# A nanobody against a BrnT family toxin

The starting design is a 118-residue nanobody that meets its target, a bacterial toxin of the BrnT family, with all three CDR loops and part of its framework.

Target sequence: MNFEWDEAKNRANIKKHGVSCNEAATIFADKNILSLPDEEHSEAEERWVSVGISKTLKVLFVAHLSLTPQNGGTIRIFSARKAEPDEERDYAASAVTPENRTA

Starting nanobody: QVQLVESGGGLVQAGGSLRLSCAASGSNFSNLYMGWYRQAPGKQRDFLAVINPDGSTDYADSVKGRFTISRDNAKNTAYLQMNSLKVEDTAVYYCAAVDRANPGDPYWGQGTQVTVSS

Predicted structure:
């Protein structure tokens, strides 16, 4: 799985939220990640939000595109922050029913 | 509340080895994400290694190949095996955890001192 982001947006995200896109990318190694489509049925691009635990043990909320070339997967990250309490609860509830994590 | 107690720190010569332990209590250990970190005097706390509930691991580049994180769920303990130690590895070493069933800010241990002499 490959990750990409705009470097100017990455710097802005660090200043605003204290989270780098590099750290945000590490939540995608979390097998308990909760991913939900951010779009309803009529969107032209796939927008996702994901909640997961980073390698620095932060519960992060990451907004991203699912960029899936024919022979691989690329995730484009455009923002990341600490998860809010309700997002933490959704993550925890999903962790006990693994089949509910597929969006 | 998760409680974490580190042990196994001490004085060791450069080139030597040391194993740190982190005993956890207060939660279902099999749900814990656990990590090791260190802080040298006057520096920020650095990530070293993490082990997930399923046993998968990740490492900082600076320690990859020398340090190994592991867990023993029967003993509610995570370990950091440190080999080929260098003077620059001298620091206080901290264990941390997040519970996937009750996620939030990580819980931290008190730290254990590791001193590497030349």
């Amino acid at each position: 799985m490959n990750f990409e982001w705009d470097e100017a947006k990455n710097r802005a995200n660090i200043k605003k939220h204290g989270v780098s896109c590099n750290e945000a990318a590490t939540i995608f190694a979390d097998k308990n990640i909760l991913s939900l489509p951010d779009e309803e049925h009529s969107e032209a691009e796939e927008r996702w939000v994901s909640v997961g635990i980073s390698k620095t043990l932060k519960v992060l909320f990451v907004a991203h595109l699912s960029l899936t070339p024919q022979n691989g997967g690329t995730i484009r990250i455009f923002s990341a922050r600490k998860a809010e309490p309700d997002e933490e609860r959704d993550y925890a509830a999903s962790a006990v029913t693994p089949e509910n994590r597929t969006a | 509340q998760v409680q974490l107690v580190e042990s196994g720190g001490g004085l060791v010569q450069a080139g030597g080895s040391l194993r740190l332990s982190c005993a956890a209590s207060g939660s279902n250990f099999s749900n814990l994400y656990m990590g090791w970190y260190r802080q040298a005097p006057g520096k920020q706390r650095d990530f070293l290694a993490v082990i997930n509930p399923d046993g998968s691991t990740d490492y900082a580049d600076s320690v990859k190949g020398r340090f190994t994180i592991s867990r023993d769920n029967a003993k509610n303990t995570a370990y950091l095996q440190m080999n080929s130690l260098k003077v620059e590895d001298t620091a206080v070493y901290y264990c941390a955890a997040v519970d996937r069933a009750n996620p939030g800010d990580p819980y931290w241990g008190q730290g254990t001192q590791v001193t590497v002499s030349s």

Residues are numbered sequentially along each chain, not by an antibody scheme. Every structure and binding outcome here is computed, and none is measured.

In CDR1, Y33 hydrogen-bonds to the target's D30, N32 and Y91 and rests against D30 and I53. In CDR2, V50 meets the target's K55, and D54 forms a salt bridge with its K31. Framework residues Y37 and F47 lie against the target's L57 and K55, respectively. In CDR3, V98 covers the target's I53 and L57, P103 sits on its helical E88, Y91 and A92, and D105 pairs with its K82.

Each variant carries two nanobody substitutions and is compared with the reference, the best design so far, initially the starting one.

## CDR1 and CDR3 around the target's I53 and L57

Is there any binding benefit from G35→K with P106→R?

Prediction: None, the pair is a major liability. Both original residues graze the target's L57, and the variant has no reliable placement on the target. Two long, charged side chains may be hard to fit beside a leucine, though either could be responsible.

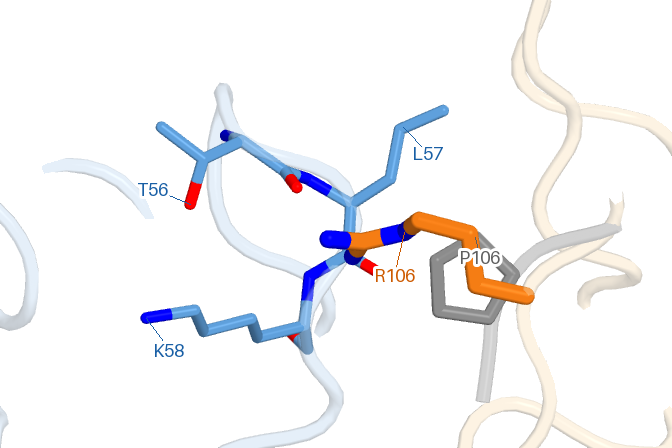
P106→R laid onto the reference pose near T56, L57 and K58, with the old side chain gray, the new one orange and target residues blue. Here and below, any dashes link polar atoms that lie close in one sampled model; some don't hold up in repeat predictions, and the text doesn't count them.

What's the binding verdict on Y33→W with V98→Y?

Prediction: Unfavorable, with weaker binding. W33 contacts the target's I53 and L57 but loses all three of tyrosine's hydrogen bonds. Y98 adds contact with the target's V59 and a hydrogen bond to its E88. The pose shifts, perhaps to accommodate the larger rings, pulling Y37 off the target's L57 and P103 off its Y91.

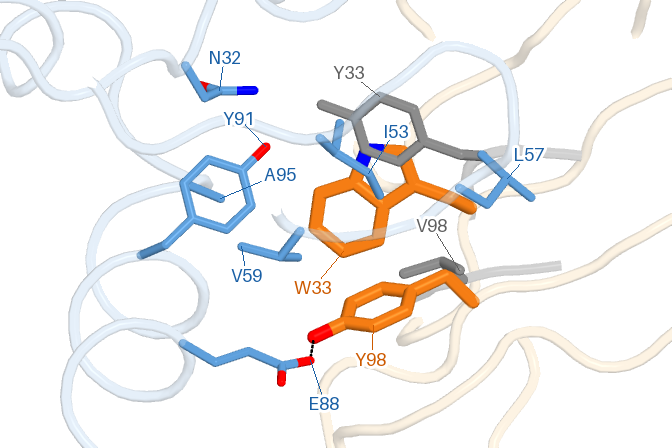
Y33→W and V98→Y with target N32, I53, L57, V59, E88 and Y91.

If we make Y33→N and V50→F, do we lose affinity?

Prediction: Yes, affinity falls sharply. N33 keeps only the contact with the target's I53, suggesting that a small amide cannot stand in for the ring. F50 reaches the target's L57 as well as K55, and the nanobody's D58 gains a salt bridge with K55, but these do not compensate.

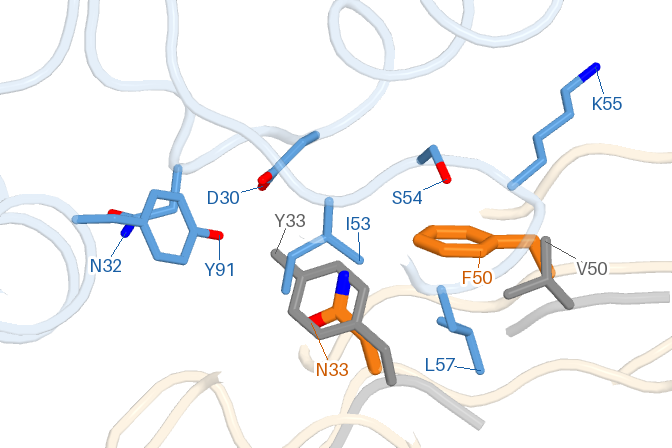
Y33→N and V50→F with target D30, N32, I53, K55 and L57.

After G104→T and D105→K, does the nanobody attach better?

Prediction: No, far less well, and its position becomes uncertain. G104 lightly touches the target's V59 and E88, where threonine may not fit. Lysine at 105 puts a positive charge where aspartate paired with the target's K82.

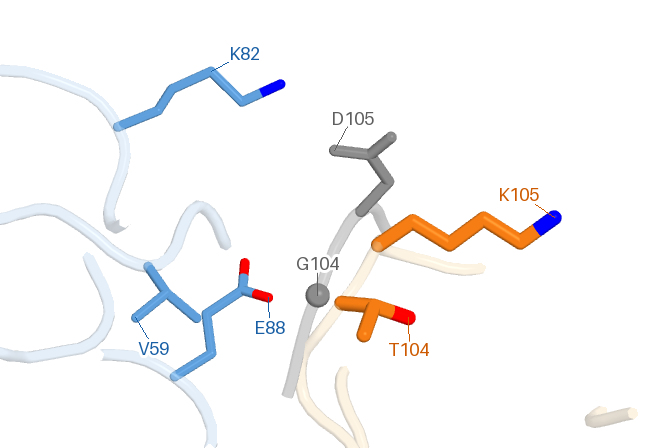
G104→T and D105→K with target V59, K82 and E88.

What is the expected affinity change for Y33→F with P106→R?

Prediction: An increase, making this the new reference. F33 gives up the hydroxyl's hydrogen bonds but keeps contact with the target's D30 and I53 and adds L57, a suitable partner for a nonpolar ring. R106 lies along that leucine and hydrogen-bonds to the target's T56 backbone.

Elsewhere, Y37 trades the target's L57 for that same backbone, F47 meets T56, and R100 hydrogen-bonds to the target's N32. V98 leaves the target's I53, and the D105 salt bridge goes. Neither substitution earns the credit alone, but since R106 works here, K35 looks the likelier problem in the first variant.

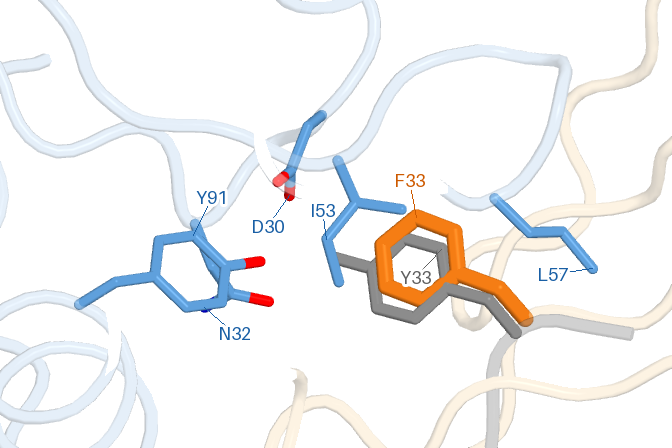
Y33→F with target D30, N32, I53, L57 and Y91.

What are F33→L and S56→G likely to do to binding?

Prediction: Likely diminish it greatly, with no dependable pose. Leucine may fail to span the target's D30, I53 and L57 as the flat ring does. The nanobody's S56 only brushes the target's A29, but glycine could loosen CDR2.

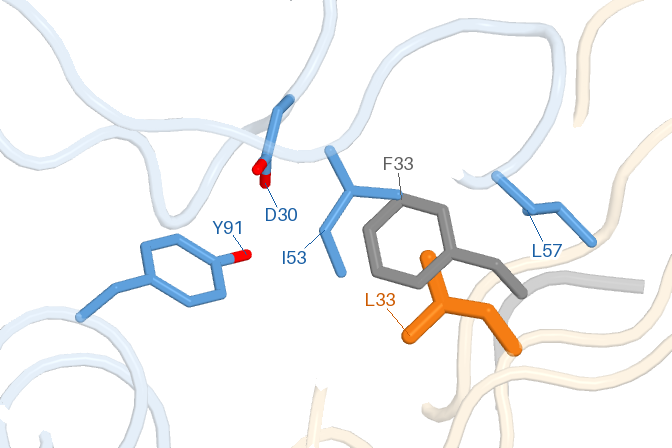
F33→L with target D30, I53, L57 and Y91.

## CDR3 and the target's helical edge

Does binding benefit from V98→I with G104→S?

Prediction: No, it suffers badly. V98 rests on the target's L57 and G104 skims its E88. Both substitutions are small, yet no convincing complex emerges, which hints at a tight fit or a loop shape that needs glycine.

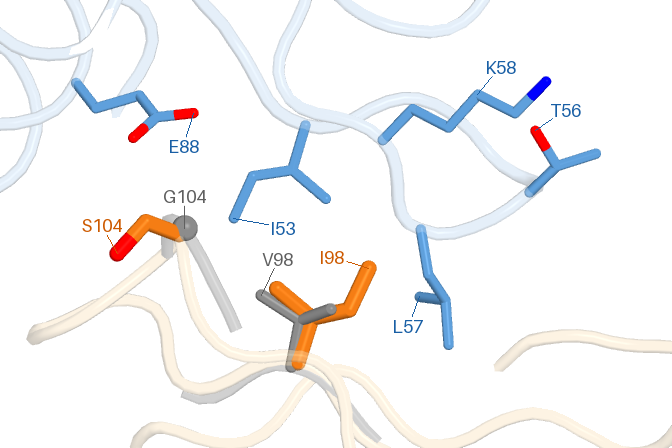
V98→I and G104→S laid onto the reference pose near target I53, L57 and E88.

What's the verdict on F33→Y with G104→F?

Prediction: Unfavorable, with much weaker binding and an unresolved pose. The hydroxyl returns beside the target's D30, and a bulky ring replaces glycine near its E88. The starting design accommodates Y33, so suspicion falls more on F104.

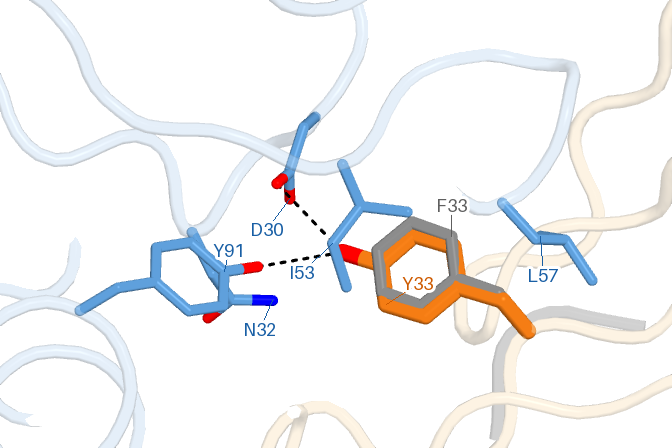
F33→Y with target D30, N32, I53, L57 and Y91.

Do we lose affinity with G35→N and R100→W?

Prediction: Yes, a great deal, and the placement is unreliable. R100 hydrogen-bonds to the target's N32 and contacts its A95, though it also sits near the target's like-charged R101. Tryptophan removes that charge but may lack arginine's flexible reach, while N35 may crowd the target's L57.

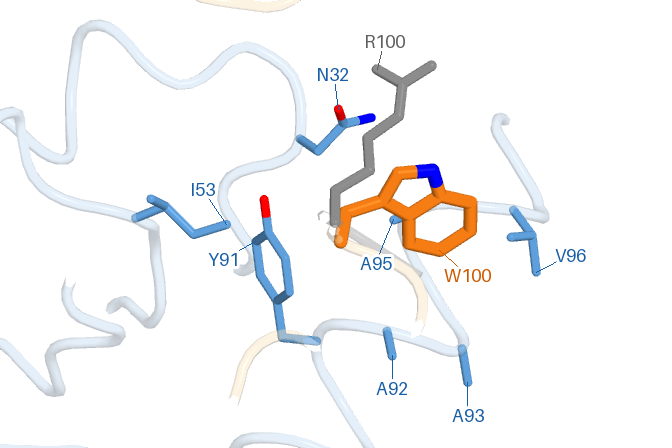
R100→W laid onto the reference pose near target N32, Y91, A92 and A95.

## CDR2 and the target's D30–N32 loop

Does the nanobody attach better after D54→Y and R106→H?

Prediction: No, much less well, without a trustworthy pose. D54 lies against the target's K31. Histidine is shorter than arginine and probably cannot both cover the target's L57 and bond to its T56 backbone, so the ring at 54 need not be the cause.

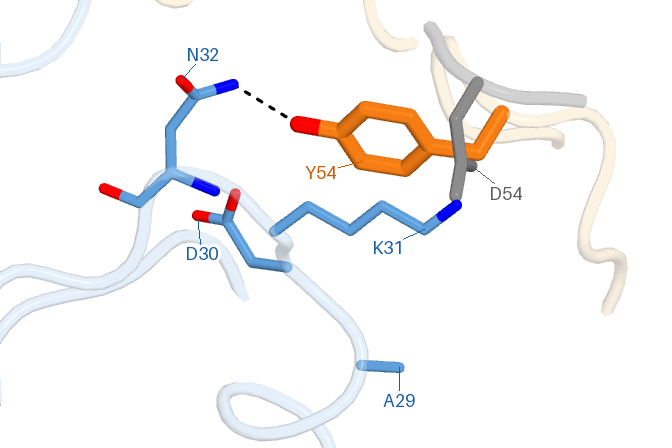
D54→Y with target A29, D30, K31 and N32.

What affinity change is expected from D54→E with G104→R?

Prediction: A large decrease. Glutamate keeps the negative charge near the target's K31, and arginine could in principle pair with its E88. Nevertheless, the variant finds no clear binding position, so complementary charges appear insufficient.

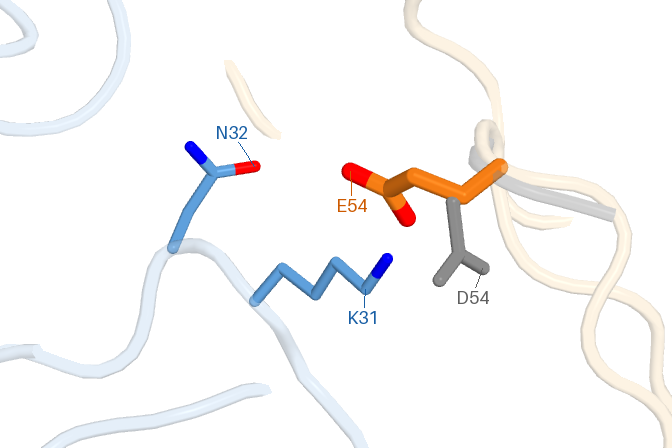
D54→E laid onto the reference pose near target K31 and N32.

What is D54→E with G104→Y likely to do?

Prediction: Likely weaken binding severely, again leaving the pose undetermined. A ring near the target's E88 does not rescue the design any more than a charge does. E54 is common to both variants, but repeated losses also implicate replacing G104.

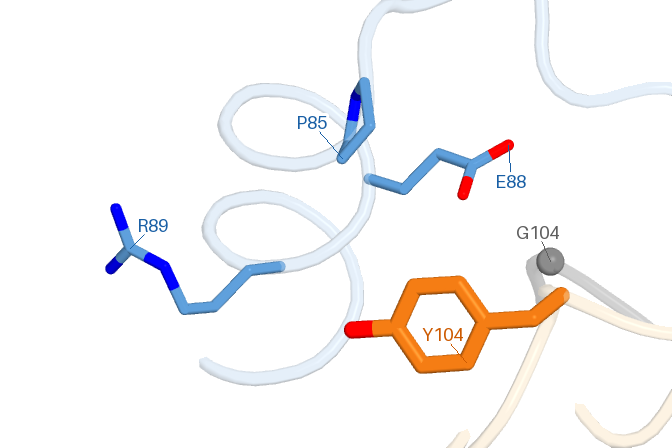
G104→Y with target P85, E88 and R89.

Is there any benefit from F33→Y with R106→N?

Prediction: None, it is a serious setback. Y33 regains hydrogen bonds to the target's D30 and N32 but loses L57. N106 bonds to the target's L57 backbone, giving up arginine's side-chain contact there and its bond to T56. Y37 and F47 also leave the target's T56, and V50 leaves its K55. The new polar contacts seem a poor exchange for that coverage.

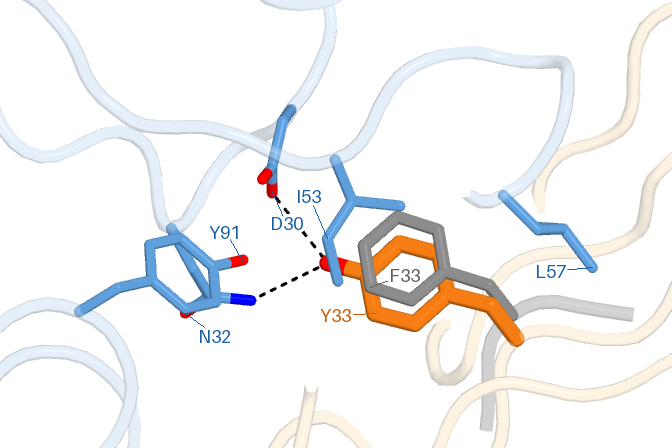
F33→Y with target D30, N32, I53, L57 and Y91.

What's the binding verdict on D54→W with A101→L?

Prediction: Favorable, with stronger binding, and this becomes the reference. Where aspartate met only the target's K31, tryptophan's broad face spreads across D30, K31 and N32. A101 hardly reached the target's A92, whereas L101 makes a nonpolar contact with its A95.

R100 now bonds to the target's A95 backbone and no longer sits close to its R101, and P103 gains the target's I53. Added surface contact plausibly explains the gain, though the two substitutions cannot be separated.

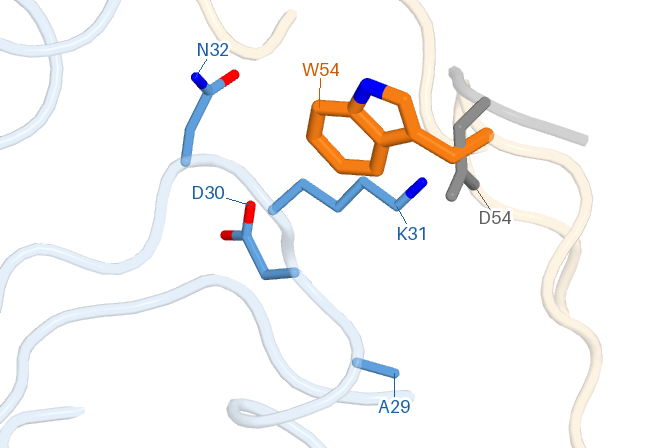
D54→W with target A29, D30, K31 and N32.

## Around the target's K55, L57 and A29

If we make G35→Y and G104→H, do we lose affinity?

Prediction: Yes, heavily, and no credible pose remains. Rings replace glycines that sit just within reach of the target's L57 and E88, respectively. Either site may lack room for a side chain.

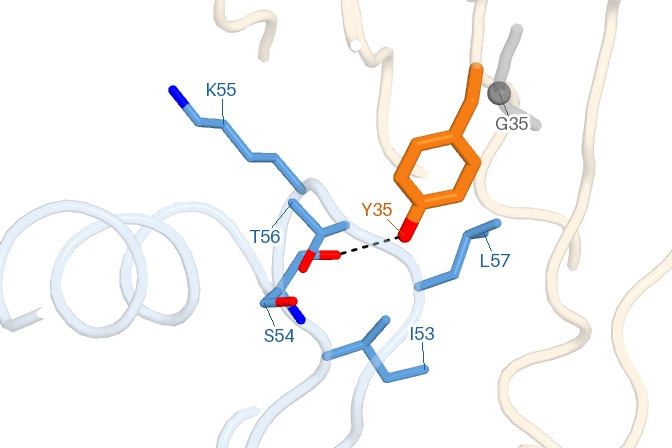
G35→Y with target I53, K55, T56 and L57.

After W54→S and D58→Q, does the nanobody attach better?

Prediction: No, far less well. Serine only grazes the target's K31, abandoning tryptophan's cover of the loop. Q58 keeps aspartate's contact with the target's K55 and adds T26, but drops the complementary charge. Either loss could contribute.

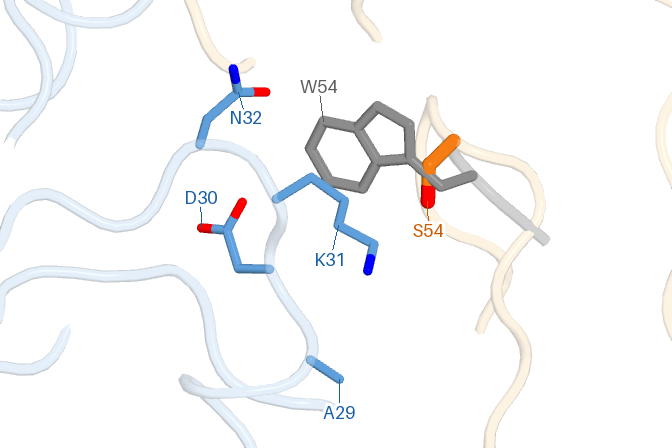
W54→S with target A29, D30, K31 and N32.

What is the expected affinity change for D58→T with V98→A?

Prediction: A steep decrease, with an uncertain pose. Threonine removes the negative charge beside the target's K55, and alanine probably leaves a gap where valine met its L57.

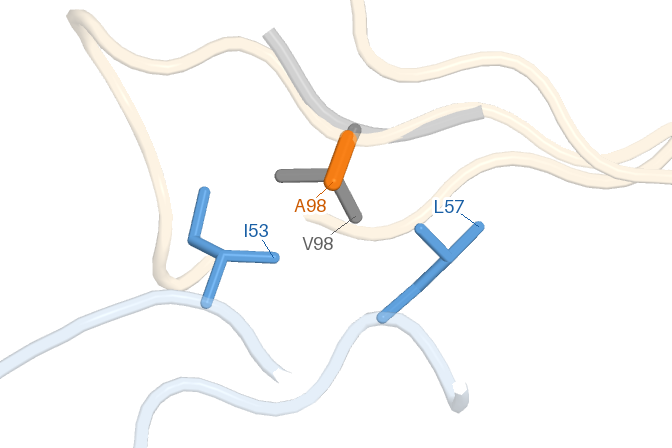
V98→A with target I53 and L57.

What are N52→E and A97→L likely to do to binding?

Prediction: Likely diminish it markedly. N52 hydrogen-bonds to the target's A29 backbone, whereas E52 loses that bond and brings a negative charge close to its D30. L97, like alanine, scarcely meets the target's L57. F33 loses that leucine, W54 loses the target's D30, and R100 loses its bond to N32, consistent with repulsion disturbing the interface.

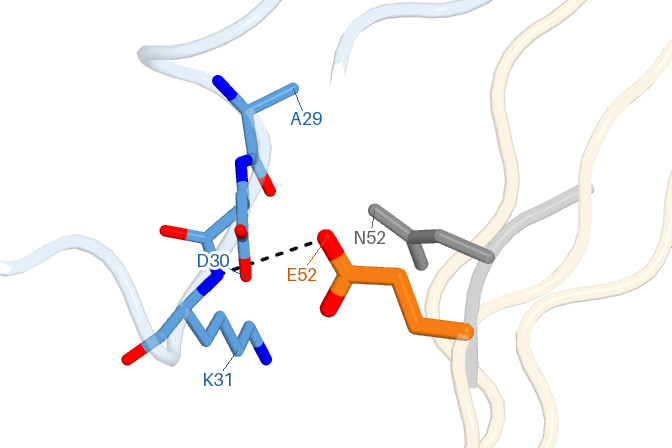
N52→E with target A29, D30 and K31.

## What this target wants

The best design carries Y33→F, D54→W, A101→L and P106→R. It is predicted to bind far better than the starting design, with a confidently modelled interface.

Final nanobody: QVQLVESGGGLVQAGGSLRLSCAASGSNFSNLFMGWYRQAPGKQRDFLAVINPWGSTDYADSVKGRFTISRDNAKNTAYLQMNSLKVEDTAVYYCAAVDRLNPGDRYWGQGTQVTVSS

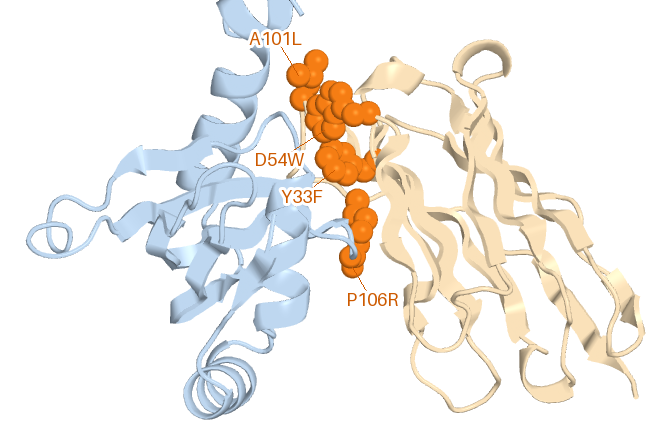
The whole final complex, with the target pale blue, the nanobody pale orange and side chains that differ from the start as orange spheres.

The predictions favor nonpolar cover of the target's I53 and L57, supplied by phenylalanine at 33, valine at 98 and proline at 103, which also meets the target's V59, Y91 and A92. They favor a broad tryptophan at 54 over the target's D30–N32 loop, together with leucine at 101 against its A95.

Polar contacts lean on the target's backbone: N52 bonds to A29, Y37 and R106 to T56, and R100 to A95 as well as to N32. The long arginine at 106 also covers the target's L57, while F47, V50 and D58 surround its K55.

The predictions argue against replacing the glycines at 35 and 104, shrinking positions 33, 54 or 106, resizing V98, or placing an acid at 52 near the target's D30. Because substitutions always come in pairs, each preference is an inference, best supported where several variants agree.